# Antibody Fv designs against the KorC repressor

The target was the bacterial KorC repressor protein.

Target sequence: MIDVRPDCLLPADQGWQQPTPDEVRAVLKAADMTGGSASKFLGLSNTRVIRRWTGGDDQIPYSAWALLCAAAGLGNIWEHQNDDFSG

Starting Fv, with the heavy (HC) and light (LC) chains each numbered sequentially: VH: EVKLVESGGGLVKLGGSLKLSCAASGFTFSRYAMSWVRQTPEKRLELVAAIYPGNGLIYYPDTVKGLFTISRDNAKNTLYLQMSRLKSEDTALYYCTRPFSTVPALGGLAYWGQGTSVTVSS VL: DIVLTQSTSSLSASLGDRVTITCRASQDISKYLSWYQQRPDGTVKLLIYYASKLYSGVPSRFSGSGSGTDYSLTITNLEQEDIATYFCQQSYSFYAPTFGGGTKLEIK

Here is the predicted structure of the unmutated complex.
């Protein structure tokens, strides 16, 4: 079970909602990633960036979030299906 | 053309086991979440298992957790449901389903097979 | 689990009519609701996703609406082929979706 709101799985310009730190942790778990492996996967030089996202100090950028979601099996969330989903 | 064909249903005794198969074609099987949805004799629809791409995240409702096992073979484009310790409540028509999108959160089960019937005799 | 209630289990209408089928969720599902048509032979088709988006190939006489907990499917210019049972389904909990109990539509 992945405890992530579906609004976090929308295209960036079509109603995407910033995930909470808990949601970032849930996607990392679903992708079977530690902070170290996520840092390597995302091309980051420092695992502190991951800890800032999961700790709530910084908001995760859409690009990093989308790559983690794809790795977790949630699909390529940047792909448009039809119209804008924003309310 | 997307096609889903279920097989393996039949009559089985209480406490028995049965394995269902779903042959998939017409799409990149490994990119889609797949699920089993059953329709009871009372015509209620219930999802009984879902499997996601990638790490193969799996969901079961509590009613079948520990009793049903979903699996997929991406090389054979085949989805499976292993059912164990079957109860009369498991009597249903079992559908193999696929969403319209590779993004499962968008929902919308666009493709359904014809269903395979399972009858559990009391 | 999120419970979907279709308060009308059976509905009769005449050809050419407009009918509306309702679905209420036990919590806010933020438009993550789909509608399905199950014909008497058992074939199931997706009609609507995201509350109001018409799935490819579905006639425009079908439409969906709603938000929050209250959703509806409207069929205009009812045709004989619309004899079916209609189900709503939430995907707000997208790995644990649930279905409504269905509304059977008959043509008198």
């Amino acid at each position: 079970m992945i405890d992530v709101r579906p609004d976090c799985l929308l295209p960036a310009d079509q109603g995407w909602q910033q995930p909470t730190p808990d949601e970032v942790r849930a996607v990392l778990k679903a992708a079977d990633m530690t902070g170290g492996s996520a840092s390597k996967f995302l091309g980051l030089s420092n695992t502190r960036v991951i800890r800032r996202w999961t700790g709530g100090d910084d908001q995760i950028p859409y690009s990093a979030w989308a790559l983690l979601c794809a790795a977790a099996g949630l699909g390529n969330i940047w792909e448009h299906q039809n119209d804008d989903f924003s309310g | 053309e997307v096609k889903l064909v279920e097989s393996g249903g039949g009559l089985v005794k209480l406490g028995g086991s049965l394995k269902l198969s779903c042959a998939a074609s017409g799409f990149t099987f490994s990119r889609y979440a797949m699920s089993w949805v059953r329709q009871t004799p009372e015509k209620r629809l219930e999802l009984v298992a879902a499997i996601y791409p990638g790490n193969g995240l799996i969901y079961y409702p509590d009613t079948v957790k520990g009793l049903f096992t979903i699996s997929r073979d991406n090389a054979k484009n085949t989805l499976y449901l292993q059912m164990s310790r079957l109860k009369s409540e498991d009597t249903a028509l079992y559908y193999c389903t696929r969403p319209f999108s590779t993004v499962p959160a968008l929902g919308g089960l666009a493709y359904w097979g014809q269903g395979t019937s399972v009858t559990v005799s009391s | 689990d999120i419970v979907l209630t279709q308060s009308t289990s059976s509905l009769s209408a005449s050809l050419g009519d407009r009918v509306t089928i309702t679905c209420r969720a036990s919590q806010d599902i933020s438009k993550y609701l789909s509608w399905y048509q199950q014909r008497p032979d058992g074939t199931v088709k997706l009609l609507i996703y995201y509350a109001s988006k018409l799935y490819s190939g579905v006639p425009s006489r079908f439409s969906g609406s709603g938000s929050g907990t209250d959703y509806s499917l409207t069929i205009t210019n009812l045709e004989q082929e619309d004899i079916a049972t209609y189900f709503c389904q939430q995907s707000y909990s997208f790995y644990a979706p649930t279905f409504g109990g269905g509304t059977k539509l008959e043509i008198k």

Every structure and binding outcome described here was computed, not measured.

## 1. HC p.Leu57Lys, p.Phe100Arg, p.Thr102Pro, p.Val103Thr

With HC p.Leu57Lys, p.Phe100Arg, p.Thr102Pro and p.Val103Thr, predicted binding was reduced relative to the starting Fv, which remained the parent sequence. The pose moved, and HC Arg100 formed a salt bridge with KorC Asp83. HC Lys57 left KorC Ile2 for Ala30, HC Pro102 met KorC Asp84, and HC Thr103 hydrogen-bonded to KorC Gln81. These contacts apparently did not offset lost packing along KorC Gly73, Leu74 and Gly75.

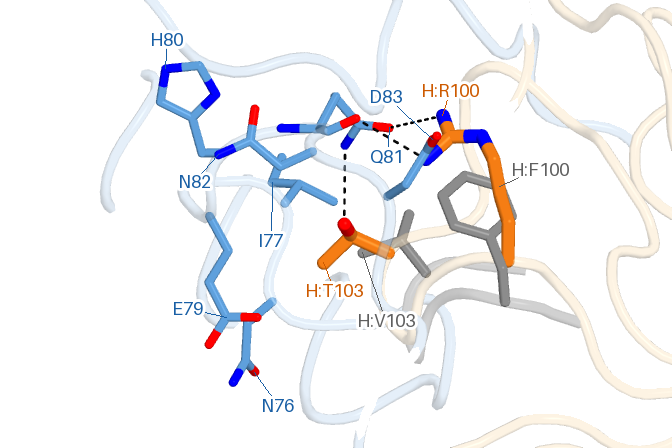
HC p.Val103Thr and p.Phe100Arg near KorC Glu79, Gln81 and Asp83, with old side chains gray, new ones orange and target residues blue. Here and below, any dashes link polar atoms that lie close in one sampled model; the discussion ignores those that don't recur across predictions.

## 2. HC p.Leu57Lys

On its own, HC p.Leu57Lys gave a large predicted loss. The CDR-H2 leucine had rested against KorC Ile2, whereas the lysine variant could not be placed reliably. A charge probably suits that hydrophobic contact poorly, although design 1 had accommodated it in a different pose.

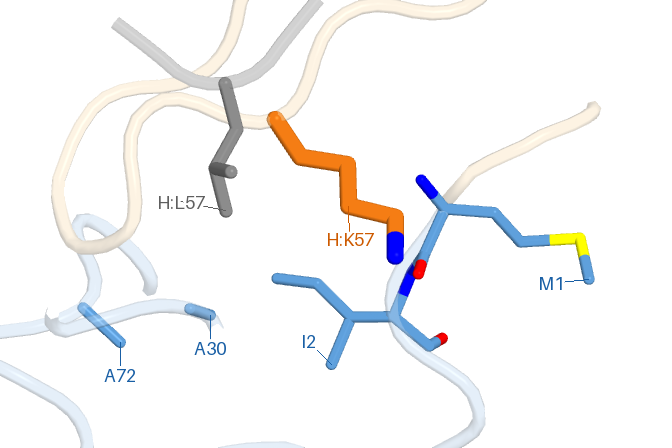
HC p.Leu57Lys, overlaid on the parent pose, near KorC Ile2 and Ala30.

## 3. HC p.Asn55Gly, p.Leu57Ala

The modelled interface deteriorated sharply with HC p.Asn55Gly and p.Leu57Ala, and no dependable pose emerged. Glycine removed the amide that had hydrogen-bonded to the backbone of KorC Ala30 and Ala31, while alanine shortened the side chain that had reached KorC Ile2. Either could have been responsible.

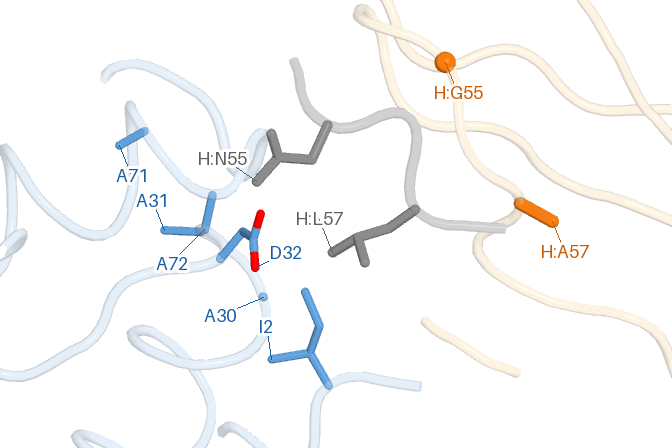
HC p.Asn55Gly and p.Leu57Ala, overlaid on the parent pose, near KorC Ile2, Ala30 and Ala31.

## 4. HC p.Arg31Gln

HC p.Arg31Gln left predicted binding essentially unchanged and was not kept. The CDR-H1 arginine had formed a salt bridge with KorC Glu79, and glutamine found no lasting partner. That charge pair therefore seemed dispensable.

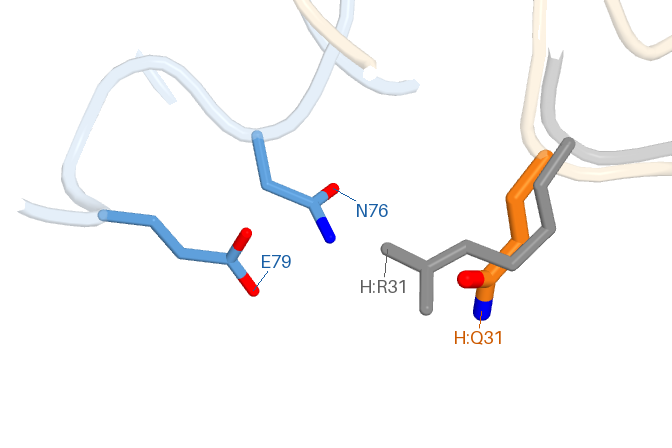
HC p.Arg31Gln beside KorC Asn76 and Glu79.

## 5. HC p.Leu106Arg

HC p.Leu106Arg produced a predicted gain and entered the parent sequence. The CDR-H3 leucine had lain against KorC Gln81 and Phe85. In a shifted pose, arginine hydrogen-bonded to the backbone of KorC Leu9, Ile77 and Glu79 and touched Pro11. Its guanidinium group can donate to several carbonyls at once, and linking two target segments this way plausibly outweighed the hydrogen bonds lost by LC Tyr49 and Tyr50.

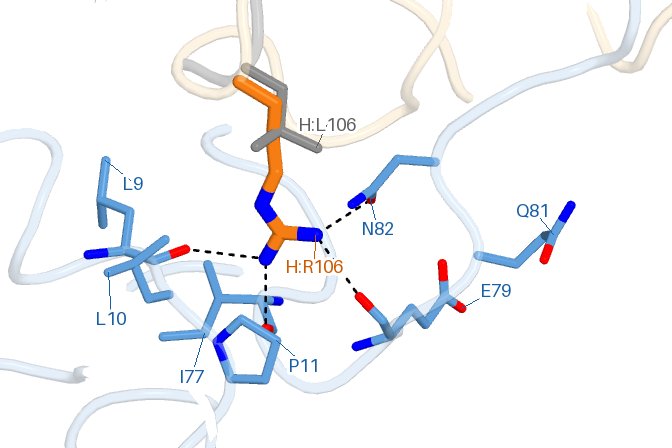
HC p.Leu106Arg among KorC Leu9, Pro11, Ile77 and Glu79.

## 6. HC p.Tyr32Asn, p.Arg106Leu; LC p.Ser56Thr, p.Phe94Tyr

Combining HC p.Tyr32Asn and p.Arg106Leu with LC p.Ser56Thr and p.Phe94Tyr reduced predicted binding. The pose changed, and HC Leu106 touched KorC Leu10 without the arginine's backbone bonds, a likely but unisolated cause. HC Asn32 bonded to KorC Asn82 instead of Asp84, LC Thr56 only grazed KorC Phe85, and LC Tyr94 bonded to the KorC Val4 backbone but left Leu74.

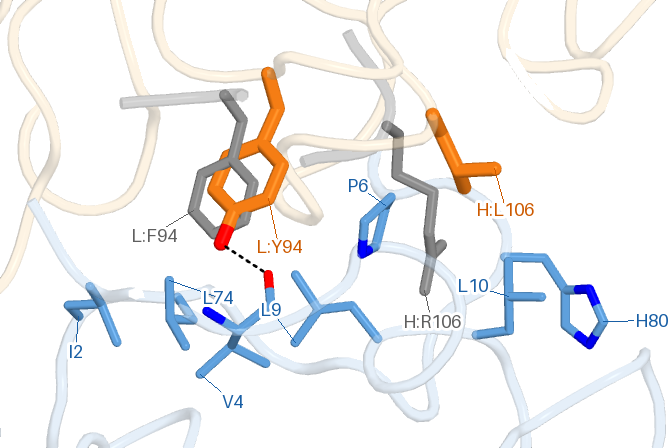
HC p.Arg106Leu and LC p.Phe94Tyr near KorC Val4, Leu9 and Leu10.

## 7. HC p.Arg98His

Predicted binding was about the same after HC p.Arg98His, so the parent sequence stood. Arginine at the base of CDR-H3 had paired with KorC Asp84, while histidine made no consistent contact. This salt bridge, too, appeared to contribute little.

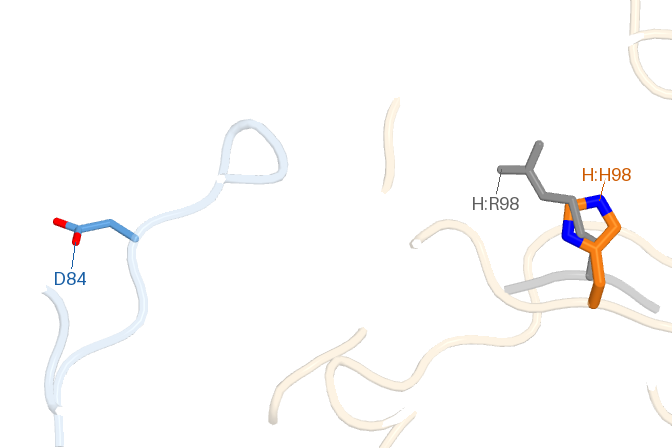
HC p.Arg98His beside KorC Asp84.

## 8. HC p.Ile58Leu, p.Tyr111Leu

HC p.Ile58Leu and p.Tyr111Leu brought neither a clear predicted gain nor a loss and were not retained. The original residues had only brushed KorC Met1 and Asp84, respectively, and neither leucine engaged the target, consistent with peripheral positions.

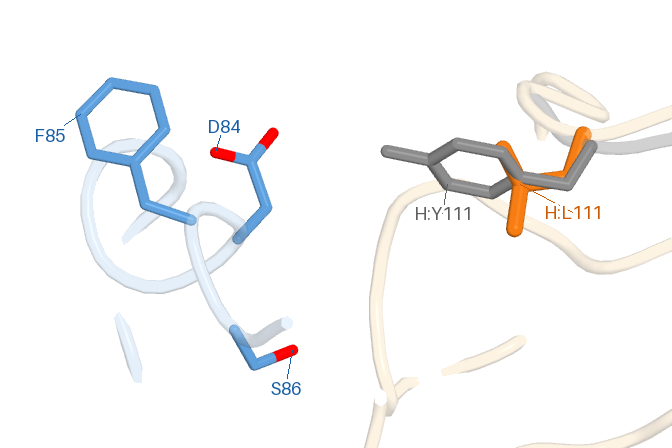
HC p.Tyr111Leu near KorC Asp84 and Phe85.

## 9. HC p.Arg106Asn; LC p.Tyr32Phe, p.Tyr55Leu, p.Tyr92Arg

HC p.Arg106Asn with LC p.Tyr32Phe, p.Tyr55Leu and p.Tyr92Arg caused a large predicted loss. HC Asn106, polar but probably too short, made none of the arginine's backbone bonds. LC Phe32 lacked the hydroxyl that had bonded to KorC Asp7, and LC Leu55 lost contact with KorC Asp83. A new salt bridge from LC Arg92 to KorC Asp7 did not rescue the combination.

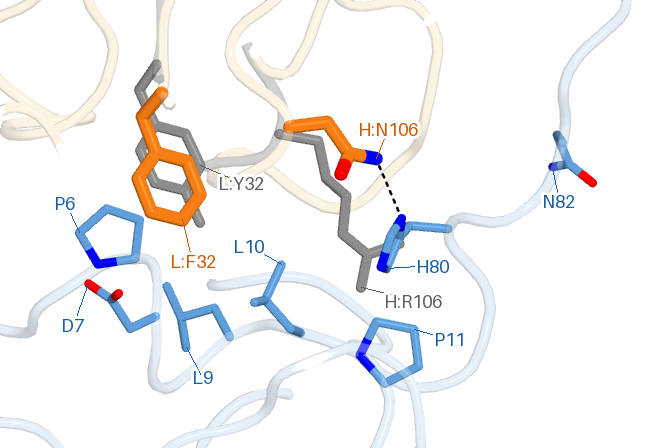
HC p.Arg106Asn and LC p.Tyr32Phe near KorC Pro6, Asp7 and Leu9.

## 10. HC p.Ser101Pro; LC p.Tyr32Phe

After HC p.Ser101Pro and LC p.Tyr32Phe, the modelled interface deteriorated markedly. LC Phe32 covered KorC Pro6, Asp7 and Leu10 but again could not hydrogen-bond to Asp7. HC residue 101 scarcely reached the target before or after, though proline may have constrained CDR-H3, where Pro104 lost its contact with KorC Leu74. The two effects could not be separated.

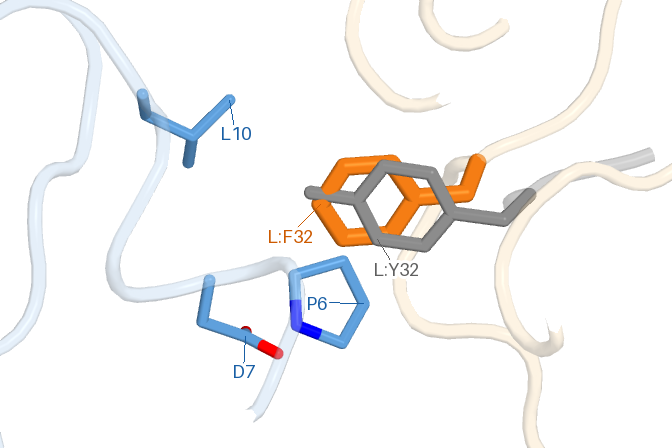
LC p.Tyr32Phe beside KorC Pro6, Asp7 and Leu10.

## 11. LC p.Tyr32Leu

The single replacement LC p.Tyr32Leu greatly reduced predicted binding. Leucine still touched KorC Pro6 but gave up both the packing and the hydrogen bond with Asp7. This CDR-L1 site seemed to favor tyrosine's combination of a flat ring and a polar tip.

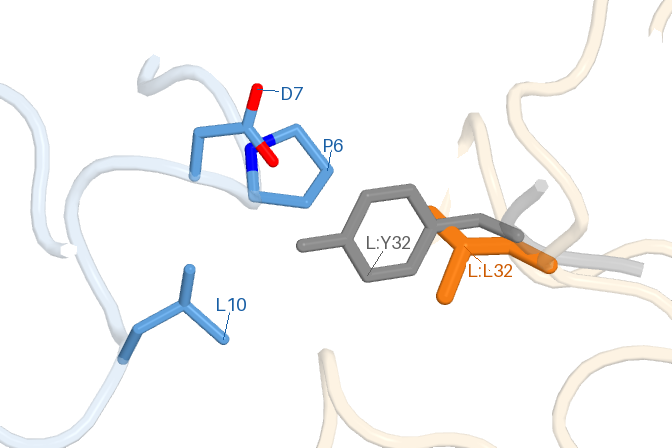
LC p.Tyr32Leu beside KorC Pro6 and Asp7.

## 12. HC p.Ile58Tyr; LC p.Tyr32Arg, p.Ser56Gly, p.Phe94Tyr

Together, HC p.Ile58Tyr and LC p.Tyr32Arg, p.Ser56Gly and p.Phe94Tyr gave a predicted loss. LC Arg32 stayed against KorC Pro6 and formed a salt bridge with Asp7, perhaps partly standing in for tyrosine. LC Tyr94 again left KorC Leu74, HC Tyr58 and LC Gly56 had no stable partners, and HC Arg106 lost its bond to KorC Leu9.

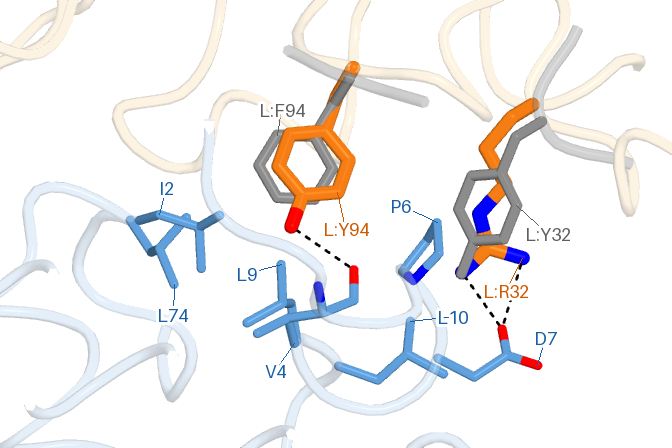
LC p.Phe94Tyr and p.Tyr32Arg near KorC Val4, Pro6 and Asp7.

## 13. HC p.Tyr111Phe

With HC p.Tyr111Phe, the modelled interface held roughly steady, and the parent sequence was kept. Tyrosine had only skimmed KorC Asp84 and phenylalanine made no persistent contact, so the hydroxyl seemed unimportant here.

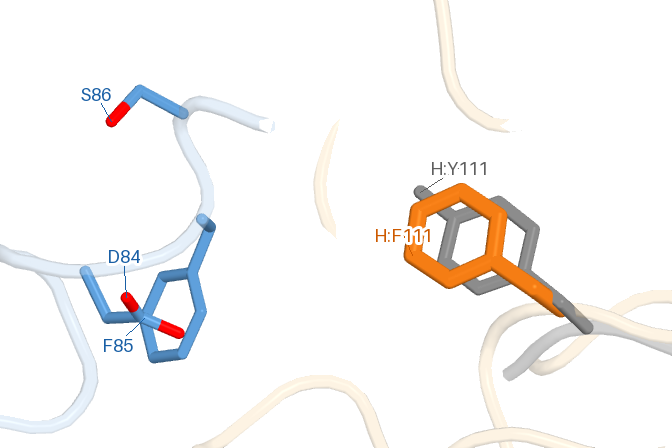
HC p.Tyr111Phe near KorC Asp84 and Phe85.

## 14. HC p.Tyr52Phe, p.Val103Ile

HC p.Tyr52Phe and p.Val103Ile improved predicted binding, and both were carried forward. HC Phe52 gave up the tyrosine's packing against KorC Met1 and just reached Gly73. HC Ile103 lay along KorC Gly75, Asn76 and Ile77, as valine had. Its extra carbon may have improved the fit, but the contacts did not clearly explain the gain.

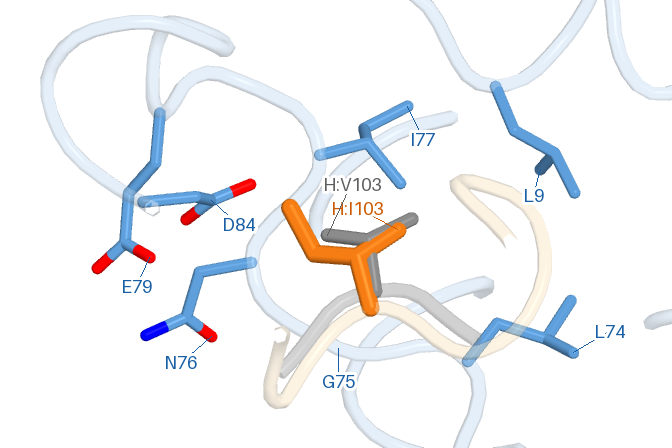
HC p.Val103Ile beside KorC Gly75, Asn76 and Ile77.

## 15. HC p.Pro104Glu; LC p.Tyr32Val, p.Tyr49Val, p.Phe94Ile

HC p.Pro104Glu plus LC p.Tyr32Val, p.Tyr49Val and p.Phe94Ile led to a large predicted loss, with no trustworthy pose. Likely contributors were a charge where HC Pro104 had met hydrophobic KorC Leu74 and the removal of LC Tyr32. LC Phe94 had also covered KorC Leu9 and Leu74, whereas framework LC Tyr49 had hardly touched the target.

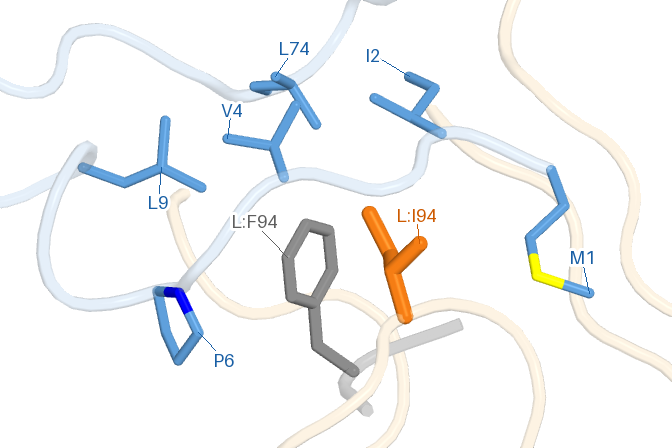
LC p.Phe94Ile, overlaid on the parent pose, near KorC Leu9 and Leu74.

## 16. HC p.Arg31Ser, p.Ile58Thr, p.Phe100Arg; LC p.Phe94Ile

With HC p.Arg31Ser, p.Ile58Thr and p.Phe100Arg and LC p.Phe94Ile, the modelled interface improved, and all four joined the parent sequence. HC Arg100 turned packing against KorC Asp84 into a salt bridge, plausibly a better match for that carboxylate. LC Ile94 traded packing against KorC Leu9 and Leu74 for a bond from its own backbone to Asp3. HC Ser101, Thr102 and Ile103 engaged KorC Gln81, while HC Ser31 and Thr58 made little or no contact. No single replacement could be credited.

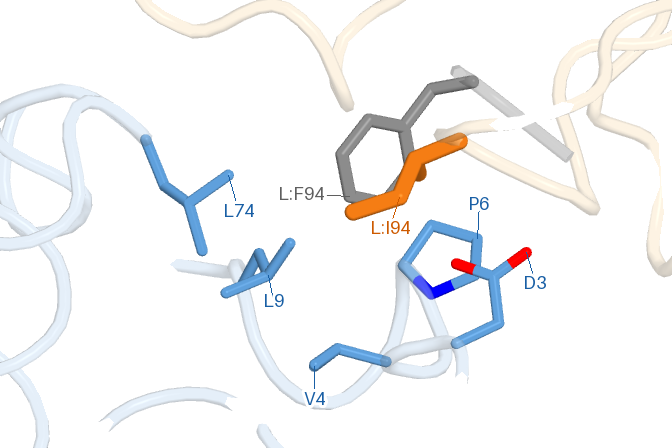
LC p.Phe94Ile near KorC Asp3, Leu9 and Leu74.

## 17. HC p.Phe52Tyr, p.Ile103Phe, p.Ala105Val; LC p.Tyr95Trp

HC p.Phe52Tyr, p.Ile103Phe and p.Ala105Val with LC p.Tyr95Trp reduced predicted binding substantially. HC Phe103 left the KorC Gly75–Ile77 stretch for His80, which HC Val105 also touched. LC Trp95 reached KorC Ile2 and Leu74, but HC Tyr52, Pro53 and Pro104 lost their hold on KorC Gly73 and Leu74. The added bulk may have displaced these closely fitted loops.

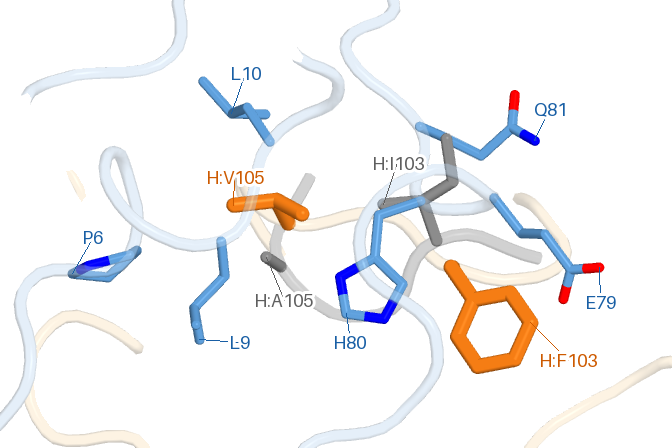
HC p.Ile103Phe and p.Ala105Val near KorC Leu9 and His80, with the parent overlaid on the new pose.

## 18. HC p.Phe52Glu, p.Ala105Met; LC p.Tyr32Ser, p.Ile94Val

Following HC p.Phe52Glu and p.Ala105Met and LC p.Tyr32Ser and p.Ile94Val, the modelled interface deteriorated severely, leaving no reliable pose. Glutamate replaced a ring that had met KorC Leu74, methionine enlarged a small residue facing KorC Pro6 and Leu9, and serine removed the tyrosine over KorC Pro6 and Asp7. Any of these could have contributed. LC Ile94 had bonded through its backbone, making valine a less obvious cause.

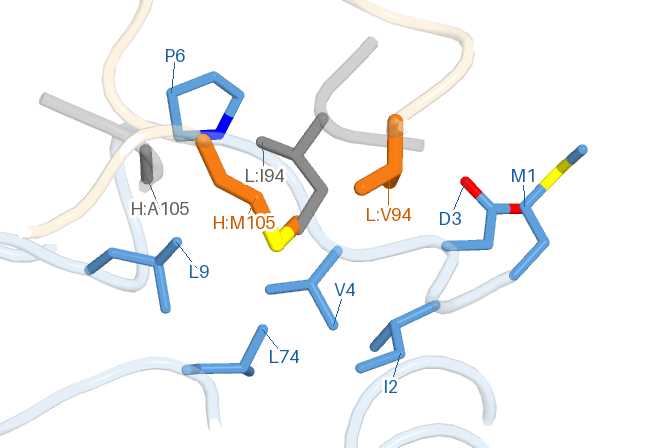
HC p.Ala105Met and LC p.Ile94Val near KorC Asp3, Pro6 and Leu9.

## Final sequence

Design 16 was the best overall, with a confidently modelled interface and a large predicted gain over the start. It carried HC p.Arg31Ser, p.Tyr52Phe, p.Ile58Thr, p.Phe100Arg, p.Val103Ile and p.Leu106Arg, plus LC p.Phe94Ile.

Final Fv: VH: EVKLVESGGGLVKLGGSLKLSCAASGFTFSSYAMSWVRQTPEKRLELVAAIFPGNGLTYYPDTVKGLFTISRDNAKNTLYLQMSRLKSEDTALYYCTRPRSTIPARGGLAYWGQGTSVTVSS VL: DIVLTQSTSSLSASLGDRVTITCRASQDISKYLSWYQQRPDGTVKLLIYYASKLYSGVPSRFSGSGSGTDYSLTITNLEQEDIATYFCQQSYSIYAPTFGGGTKLEIK

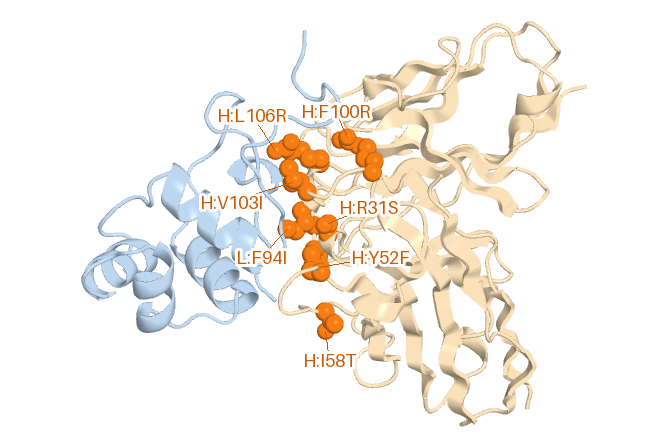
The final complex, with KorC pale blue, the Fv pale orange and side chains differing from the start as orange spheres.

## What KorC wants from a binder

The predictions favored an interface centered on CDR-H3. HC Arg106 bonded to the backbone of KorC Leu9, Ile77 and Glu79. Compact hydrophobic residues lay beside it: HC Ile103 and Pro104 along KorC Leu74–Ile77, and HC Ala105 against KorC Pro6 and Leu9. In the best model, HC Arg100 paired with KorC Asp84, and small polar HC Ser101 and Thr102 bonded to KorC Gln81.

Around that loop, the predictions favored tyrosine at LC 32 for KorC Pro6 and Asp7, and leucine at HC 57 near the KorC N-terminus and Ala30. The best model also had HC Asn55 on the KorC Ala30–Ala31 backbone and HC Phe52 and Pro53 against KorC Leu74 and Gly73.

The models argued against replacing LC Tyr32 or putting lysine at HC 57. Less directly, because those replacements came in groups, they disfavored shortening HC Arg106, trimming HC Asn55 and Leu57, adding more bulk at HC 103 and 105, or placing acidic residues against KorC Leu74. Salt bridges alone were a poor guide, since those from HC 31 and 98 were removed at little predicted cost.